# Tuning an antibody Fv against a HIT family protein

The target, an Actinomycetes HIT family protein: MSGRTPVTVVAETDAVLAFEHTHPSHPVHIVVMPKQHTPSLVDLGEGGDALLLKVLTVARDVAARVQEEHGAARVTANLGSYQESEHLHIHVTYGHQLESA

The starting Fv: VH: QVQLVQSGAEVKETGESLNISCKVSGNNSTALIISWVRQMPGNGLEWMGRIFTYEGIANYRPSFQGHVTISADKSTSTAYLQWRSLKASDTAMYYCAREYLPEGVWGRTNGAFDIWGQGTMVTVSS VL: EIVMTQSPLTLPVTPGAPASISCRSSQSLLHSNGNNLLDWYLQKPGQSPQLLIYLASNRFSGVPDRFSGSGSGTDFTLKISRVEAEDVGVYYCMQFLEGNDFGQGTRLEIK

Folding the sequences together gives this model.
Amino acid sequence: MSGRTPVTVVAETDAVLAFEHTHPSHPVHIVVMPKQHTPSLVDLGEGGDALLLKVLTVARDVAARVQEEHGAARVTANLGSYQESEHLHIHVTYGHQLESA
Amino acid sequence: QVQLVQSGAEVKETGESLNISCKVSGNNSTALIISWVRQMPGNGLEWMGRIFTYEGIANYRPSFQGHVTISADKSTSTAYLQWRSLKASDTAMYYCAREYLPEGVWGRTNGAFDIWGQGTMVTVSS
Amino acid sequence: EIVMTQSPLTLPVTPGAPASISCRSSQSLLHSNGNNLLDWYLQKPGQSPQLLIYLASNRFSGVPDRFSGSGSGTDFTLKISRVEAEDVGVYYCMQFLEGNDFGQGTRLEIK
Repeated sequence: MSGRTPVTVVAETDAVLAFEHTHPSHPVHIVVMPKQHTPSLVDLGEGGDALLLKVLTVARDVAARVQEEHGAARVTANLGSYQESEHLHIHVTYGHQLESA
Repeated sequence: QVQLVQSGAEVKETGESLNISCKVSGNNSTALIISWVRQMPGNGLEWMGRIFTYEGIANYRPSFQGHVTISADKSTSTAYLQWRSLKASDTAMYYCAREYLPEGVWGRTNGAFDIWGQGTMVTVSS
Repeated sequence: EIVMTQSPLTLPVTPGAPASISCRSSQSLLHSNGNNLLDWYLQKPGQSPQLLIYLASNRFSGVPDRFSGSGSGTDFTLKISRVEAEDVGVYYCMQFLEGNDFGQGTRLEIK
């Protein structure tokens, strides 16, 4: 519980939320995730392919805006030991990887 | 459809602790931004603070910072408003509300309240 | 904090007549994307508030078209073209550009 920096939302639909990562690994680091629990890119749960398409549509729009503003964007989904949570995150990033403090 | 169901009315004494809840039901309940709004008897609406339930990140109106705690349990899709020590001036109706804004307002930290809970009346006697 | 000032605070209206409620903010609510971050809510007697208008002028789903919102920057207006008995309640504007601040409310009454 804290008065930490508020979450910054960059896009939202009924099924999908896109927000600036609270612990970014890159100078631009946006997370796009379904609002319904979705274990991973390869285990889509009850939402199935239809929900994945909604997530990727938002991720595409976010990536397009990052590319327009910065000249490039990377879109990544992590699996297995690379995946830190049990819920699908699509990362949209730009810039060089940041170092931890 | 998302619905917000709040815990029942409370009658308490000054100095007591209290935890009231706002359970989010329906699909699309995992990653929500939930605000708490106070309405003192005979008065208007006052935003207290909000929480991003997935990350557990809460933000407060300065006047409520330190007096209340807003938290969430994402496994049960429930947000909480908590007092460690109630004051008589805490007598009020408390609403939870979902923040949602489909227009794609890049970089916003707040939103419109499109879904509201039914309210929890809290009465604090001295 | 942005101070939100509504007028009038009480609005008695004959059924079928138009109604107009003013909301002024202490600073511009215009976001860099061109949207005014201002909502209107109605709280009917004994009920939770409900969203009527978002982003100054957009009617929320299910809201009758007799409700309309207008304005920009610091001055906003909610209009009801023909007041019905079910419209009784307290109307609030709310800004969400920086935090959330409600106006004091306007009580609409049938006279």

The heavy chain covers the target's N-terminal stretch from R4 to D14, a hydrophobic patch formed by V7, L17, F19 and M33, and the loops carrying K35 and H87. Numbering is sequential along each chain rather than by an antibody scheme. All structures and binding effects here are computed, and none has been measured.

## The light-chain rim and the heavy-chain loops

The first variant changes light-chain N to K at position 33, where asparagine has no persistent target contact. It scores above the start and becomes the working design. Lysine has none either, so direct contacts don't explain the gain, though heavy-chain L32 now meets target L17.

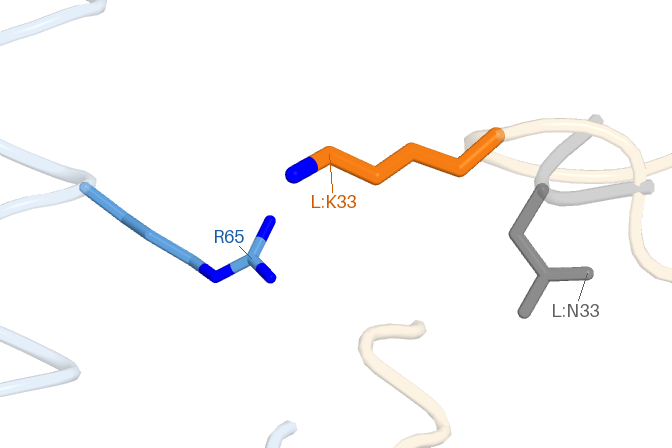
Light-chain N to K at position 33 near target R65, with the old side chain gray, the new one orange and the target blue. Dashes in these pictures mark polar contacts in a single prediction; a bond that most other predictions lack is treated as absent in the text.

Heavy-chain L101 hydrogen-bonds through its backbone to target E12. Substituting L to Q at position 101 gives a predicted loss. The bond survives, but heavy-chain L32 and Y54 lose some packing. A polar side chain may be a poor match beside the target's valine-rich stretch.

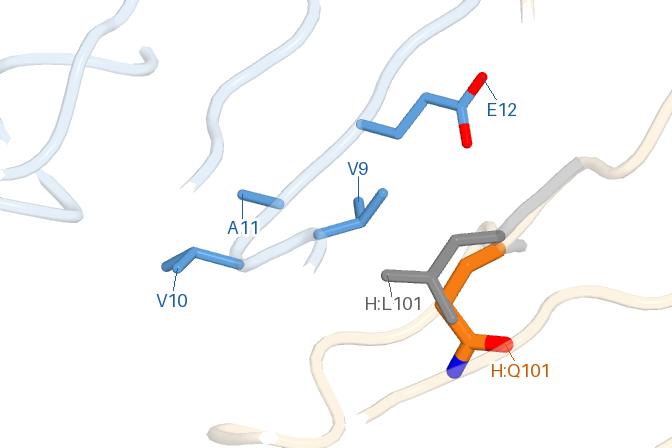
Heavy-chain L to Q at position 101, with target V9 through E12.

Next come heavy-chain A to V at position 31 and light-chain F to W at position 96, neither previously in steady contact. The predicted effect is positive, and both are kept. Valine reaches target L17, M33 and K35, while tryptophan stays off the target. Filling a hydrophobic gap is a plausible reason, but neither substitution is tested alone.

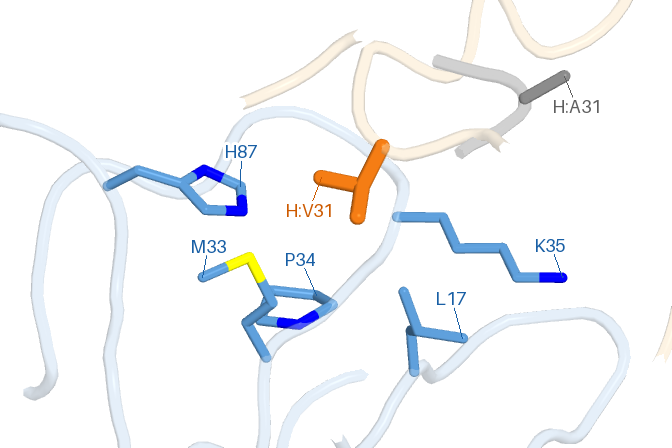
Heavy-chain A to V at position 31 among target L17, M33 and K35, with the old binder laid onto the new pose.

Three heavy-chain substitutions follow: F to N at position 52, E to P at position 55 and N to G at position 59. The old residues respectively cover target V7, L17 and F19, hydrogen-bond to T22, and rest against P6. The variant scores far below the working design. No reliable pose emerges; stripping the aromatic ring and altering loop flexibility could both contribute.

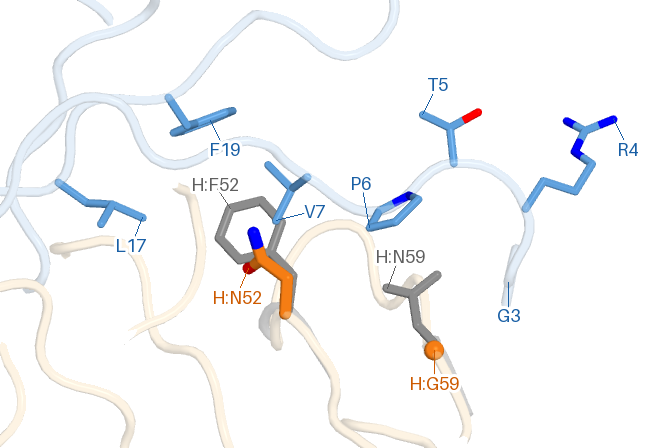
Heavy-chain F to N at position 52 and N to G at position 59 near target P6, V7, L17 and F19, with the variant laid onto the earlier pose.

## The K35 loop and the V9–D14 stretch

Heavy-chain S29 lies against target K35. With S to E at position 29, the prediction is essentially unchanged, so serine stays. Glutamate touches K35 without forming a salt bridge: nearby opposite charges need not pair.

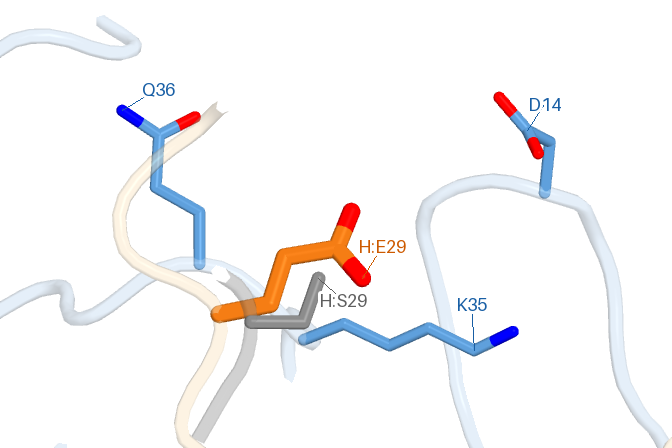
Heavy-chain S to E at position 29, with target D14, K35 and Q36.

Another variant combines heavy-chain R to G at position 108 with light-chain K to N at position 33. R108 shares a backbone hydrogen bond with target V9, and K33 by now sits near the like-charged target R65. The pair is expected to reduce affinity. Glycine keeps the bond, but heavy-chain G107 switches its backbone partner from V9 to V10, and T109 leaves P6. A looser loop may matter, as may undoing the earlier lysine gain.

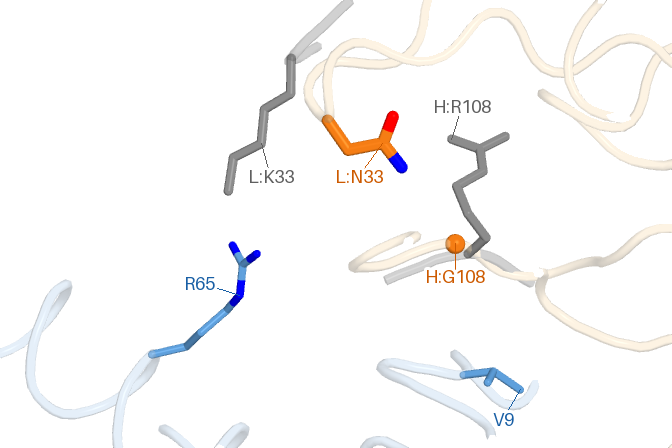
Heavy-chain R to G at position 108 and light-chain K to N at position 33, with target V9 and R65.

The heavy chain next takes I to L at position 57, Y to I at position 100 and L to I at position 101. These residues touch target T22, E12/T13 and V9/E12, respectively. The result is a large predicted loss. Most contacts persist, although position 100 no longer reaches T13. Losing the ring or placing two β-branched residues side by side could be responsible.

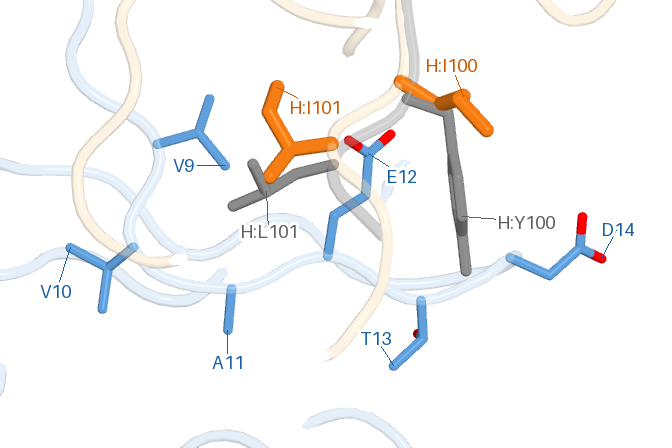
Heavy-chain Y to I at position 100 and L to I at position 101, with target V9 through D14.

Back at the heavy-chain serine beside target K35, the substitution is S to L at position 29. This brings a predicted gain and is carried forward. Leucine contacts both K35 and Q36, and heavy-chain N28 gains a backbone bond to target H37. Glutamate also produced that bond without benefit, so the wider nonpolar contact is the likelier explanation.

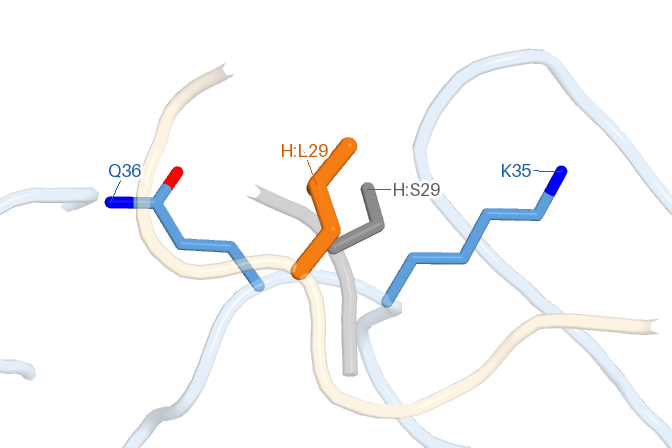
Heavy-chain S to L at position 29, with target K35 and Q36.

Heavy-chain Y100 leans on target E12 and T13, while R108 bonds to the V9 backbone. Combining Y to F at position 100 with R to L at position 108 is expected to reduce affinity sharply. Both positions keep those contacts, and heavy-chain I57 loses target V7, which hardly explains so large a drop.

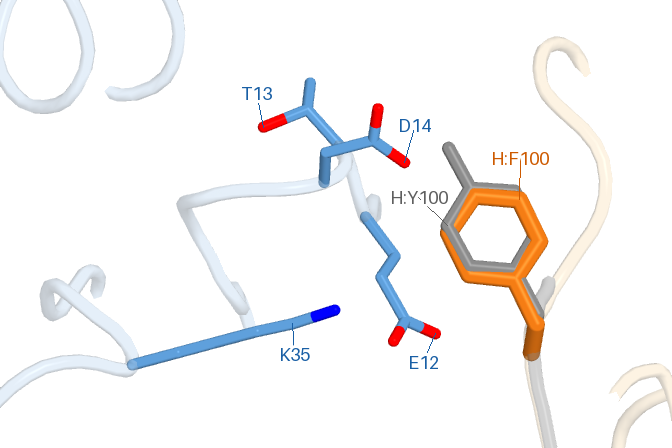
Heavy-chain Y to F at position 100, with target E12, T13, D14 and K35.

Heavy-chain Y to F at position 100, over target E12 and T13, is then tried with heavy-chain A to D at position 112 and light-chain N to H at position 100, both lacking steady contacts. This variant scores above the working design and replaces it. Phenylalanine keeps the ring contacts, the other two remain off the target, and heavy-chain R98 gains a salt bridge to target D14. Credit cannot be divided, but the hydroxyl looks dispensable, casting suspicion on leucine 108 in the previous variant.

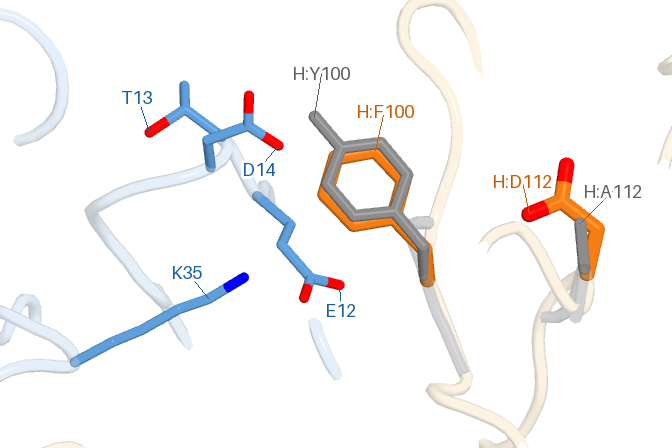
Heavy-chain Y to F at position 100 and A to D at position 112, with target E12, T13, D14 and K35.

## The N-terminus, the helix and the hydrophobic patch

Heavy-chain A58 makes no lasting target contact. Changing A to I at position 58 is predicted to be about neutral and is not kept. Isoleucine only grazes target S2 and G3, probably burying too little to matter.

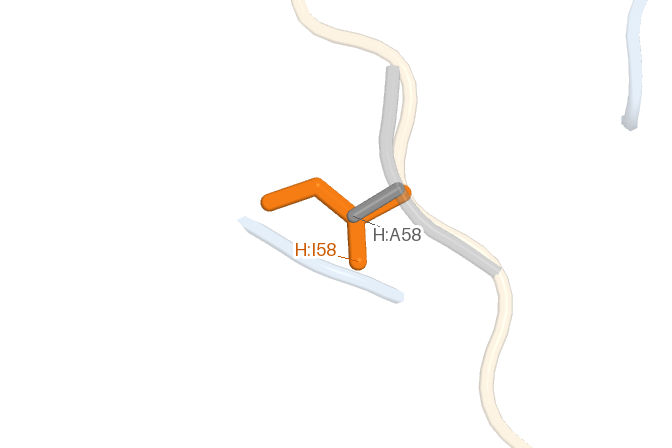
Heavy-chain A to I at position 58, with no target residue close enough to draw.

The following variant has heavy-chain N to S at position 28, F to L at position 100 and W to F at position 106. N28 bonds to the target H37 backbone, F100 covers E12 and T13, and W106 spans V10, V62 and R65. The predicted effect is strongly negative. The complex has no dependable pose, so blaming the two shrunken aromatic side chains remains a guess.

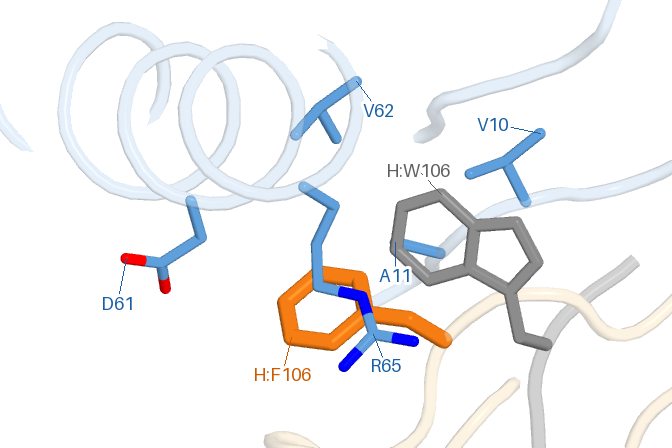
Heavy-chain W to F at position 106, with target V10, V62 and R65.

Heavy-chain V31 nestles among target L17, M33, K35 and H87. V to W at position 31 scores below the working design. Tryptophan keeps H87 and the K35 backbone bond, but gives up L17 and M33 and touches H37 instead. It seems too large for the recess.

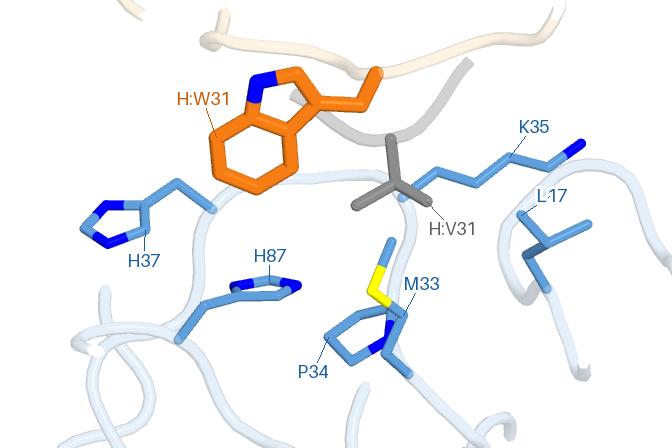
Heavy-chain V to W at position 31, with target L17, M33, K35, H37 and H87.

Heavy-chain L to S at position 29, T to D at position 30 and G to M at position 107 come together. L29 contacts target K35 and Q36, while T30 and G107 make backbone bonds to K35 and V9. A predicted loss follows. Serine merely brushes K35, aspartate adds a hydrogen bond to H37, and methionine bonds to V10 instead of V9. Lost leucine packing and shifted backbone pairing may outweigh the new bond.

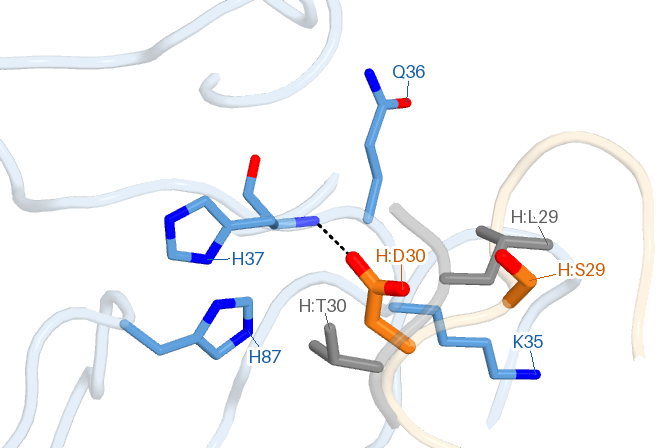
Heavy-chain L to S at position 29 and T to D at position 30, with target K35, Q36 and H37.

Heavy-chain F52 covers target V7, L17 and F19. On its own, F to I at position 52 produces a large predicted loss. Isoleucine touches the same residues, but heavy-chain V31 loses L17 and H87. Hydrophobicity alone appears insufficient; the flat ring may also help seat the neighboring loop.

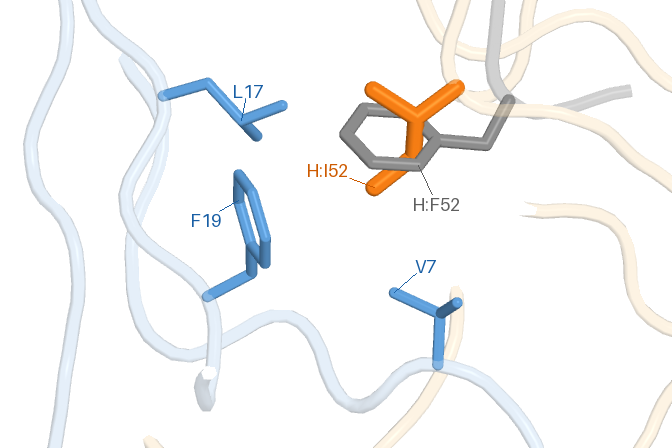
Heavy-chain F to I at position 52, with target V7, L17 and F19.

Heavy-chain R50 and R108 hydrogen-bond to the backbone of target V7 and V9, respectively. R to L at position 50 with R to M at position 108 is expected to reduce affinity. Methionine preserves the V9 bond, but leucine trades the V7 bond for contact with T5, and heavy-chain I57 and N59 lose packing against R4 and P6. The target's N-terminus may be less well anchored.

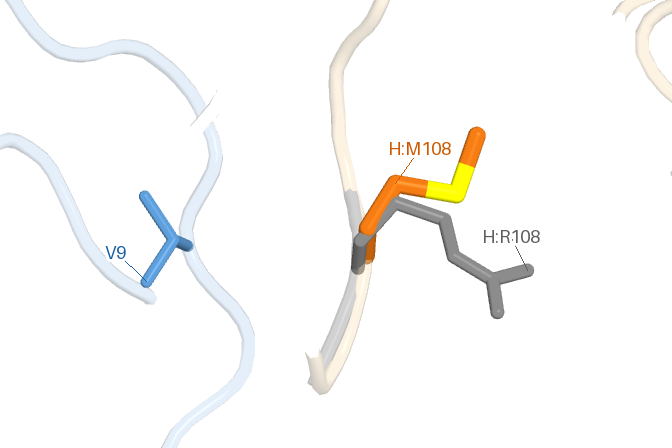
Heavy-chain R to M at position 108, with target V9.

## The whole interface

The best design carries heavy-chain L29, V31, F100 and D112 with light-chain K33, W96 and H100. It scores far above the start, with a confidently predicted interface.

Its sequence: VH: QVQLVQSGAEVKETGESLNISCKVSGNNLTVLIISWVRQMPGNGLEWMGRIFTYEGIANYRPSFQGHVTISADKSTSTAYLQWRSLKASDTAMYYCAREFLPEGVWGRTNGDFDIWGQGTMVTVSS VL: EIVMTQSPLTLPVTPGAPASISCRSSQSLLHSKGNNLLDWYLQKPGQSPQLLIYLASNRFSGVPDRFSGSGSGTDFTLKISRVEAEDVGVYYCMQWLEGHDFGQGTRLEIK

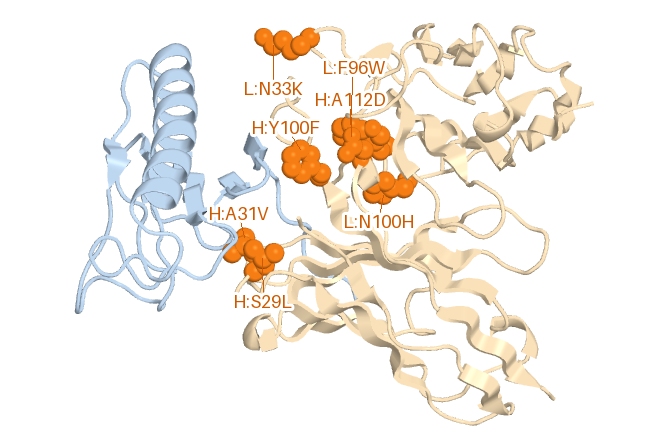
The final complex, with the target pale blue, the binder pale orange and side chains that differ from the start as orange spheres.

The predictions favor heavy-chain side chains matched in shape to the target: an aromatic ring at 52 over V7, L17 and F19, a compact hydrophobe at 31, and leucine at 29 against K35 and Q36. They also favor leucine at 101 and, less certainly, a ring at 100 over E12 and T13. Heavy-chain Y54 against the target's histidines and W106 against its helix complete the modelled packing.

Backbone bonds to target V9, E12, K35 and H37 look worth preserving, along with heavy-chain R50, G107 and R108, although those residues were only replaced in combinations. Light-chain K33 is favored for reasons the contacts leave unclear. On the heavy chain, the predictions argue against bulk at 31, glutamine at 101, and trading the ring at 52 for a branched side chain.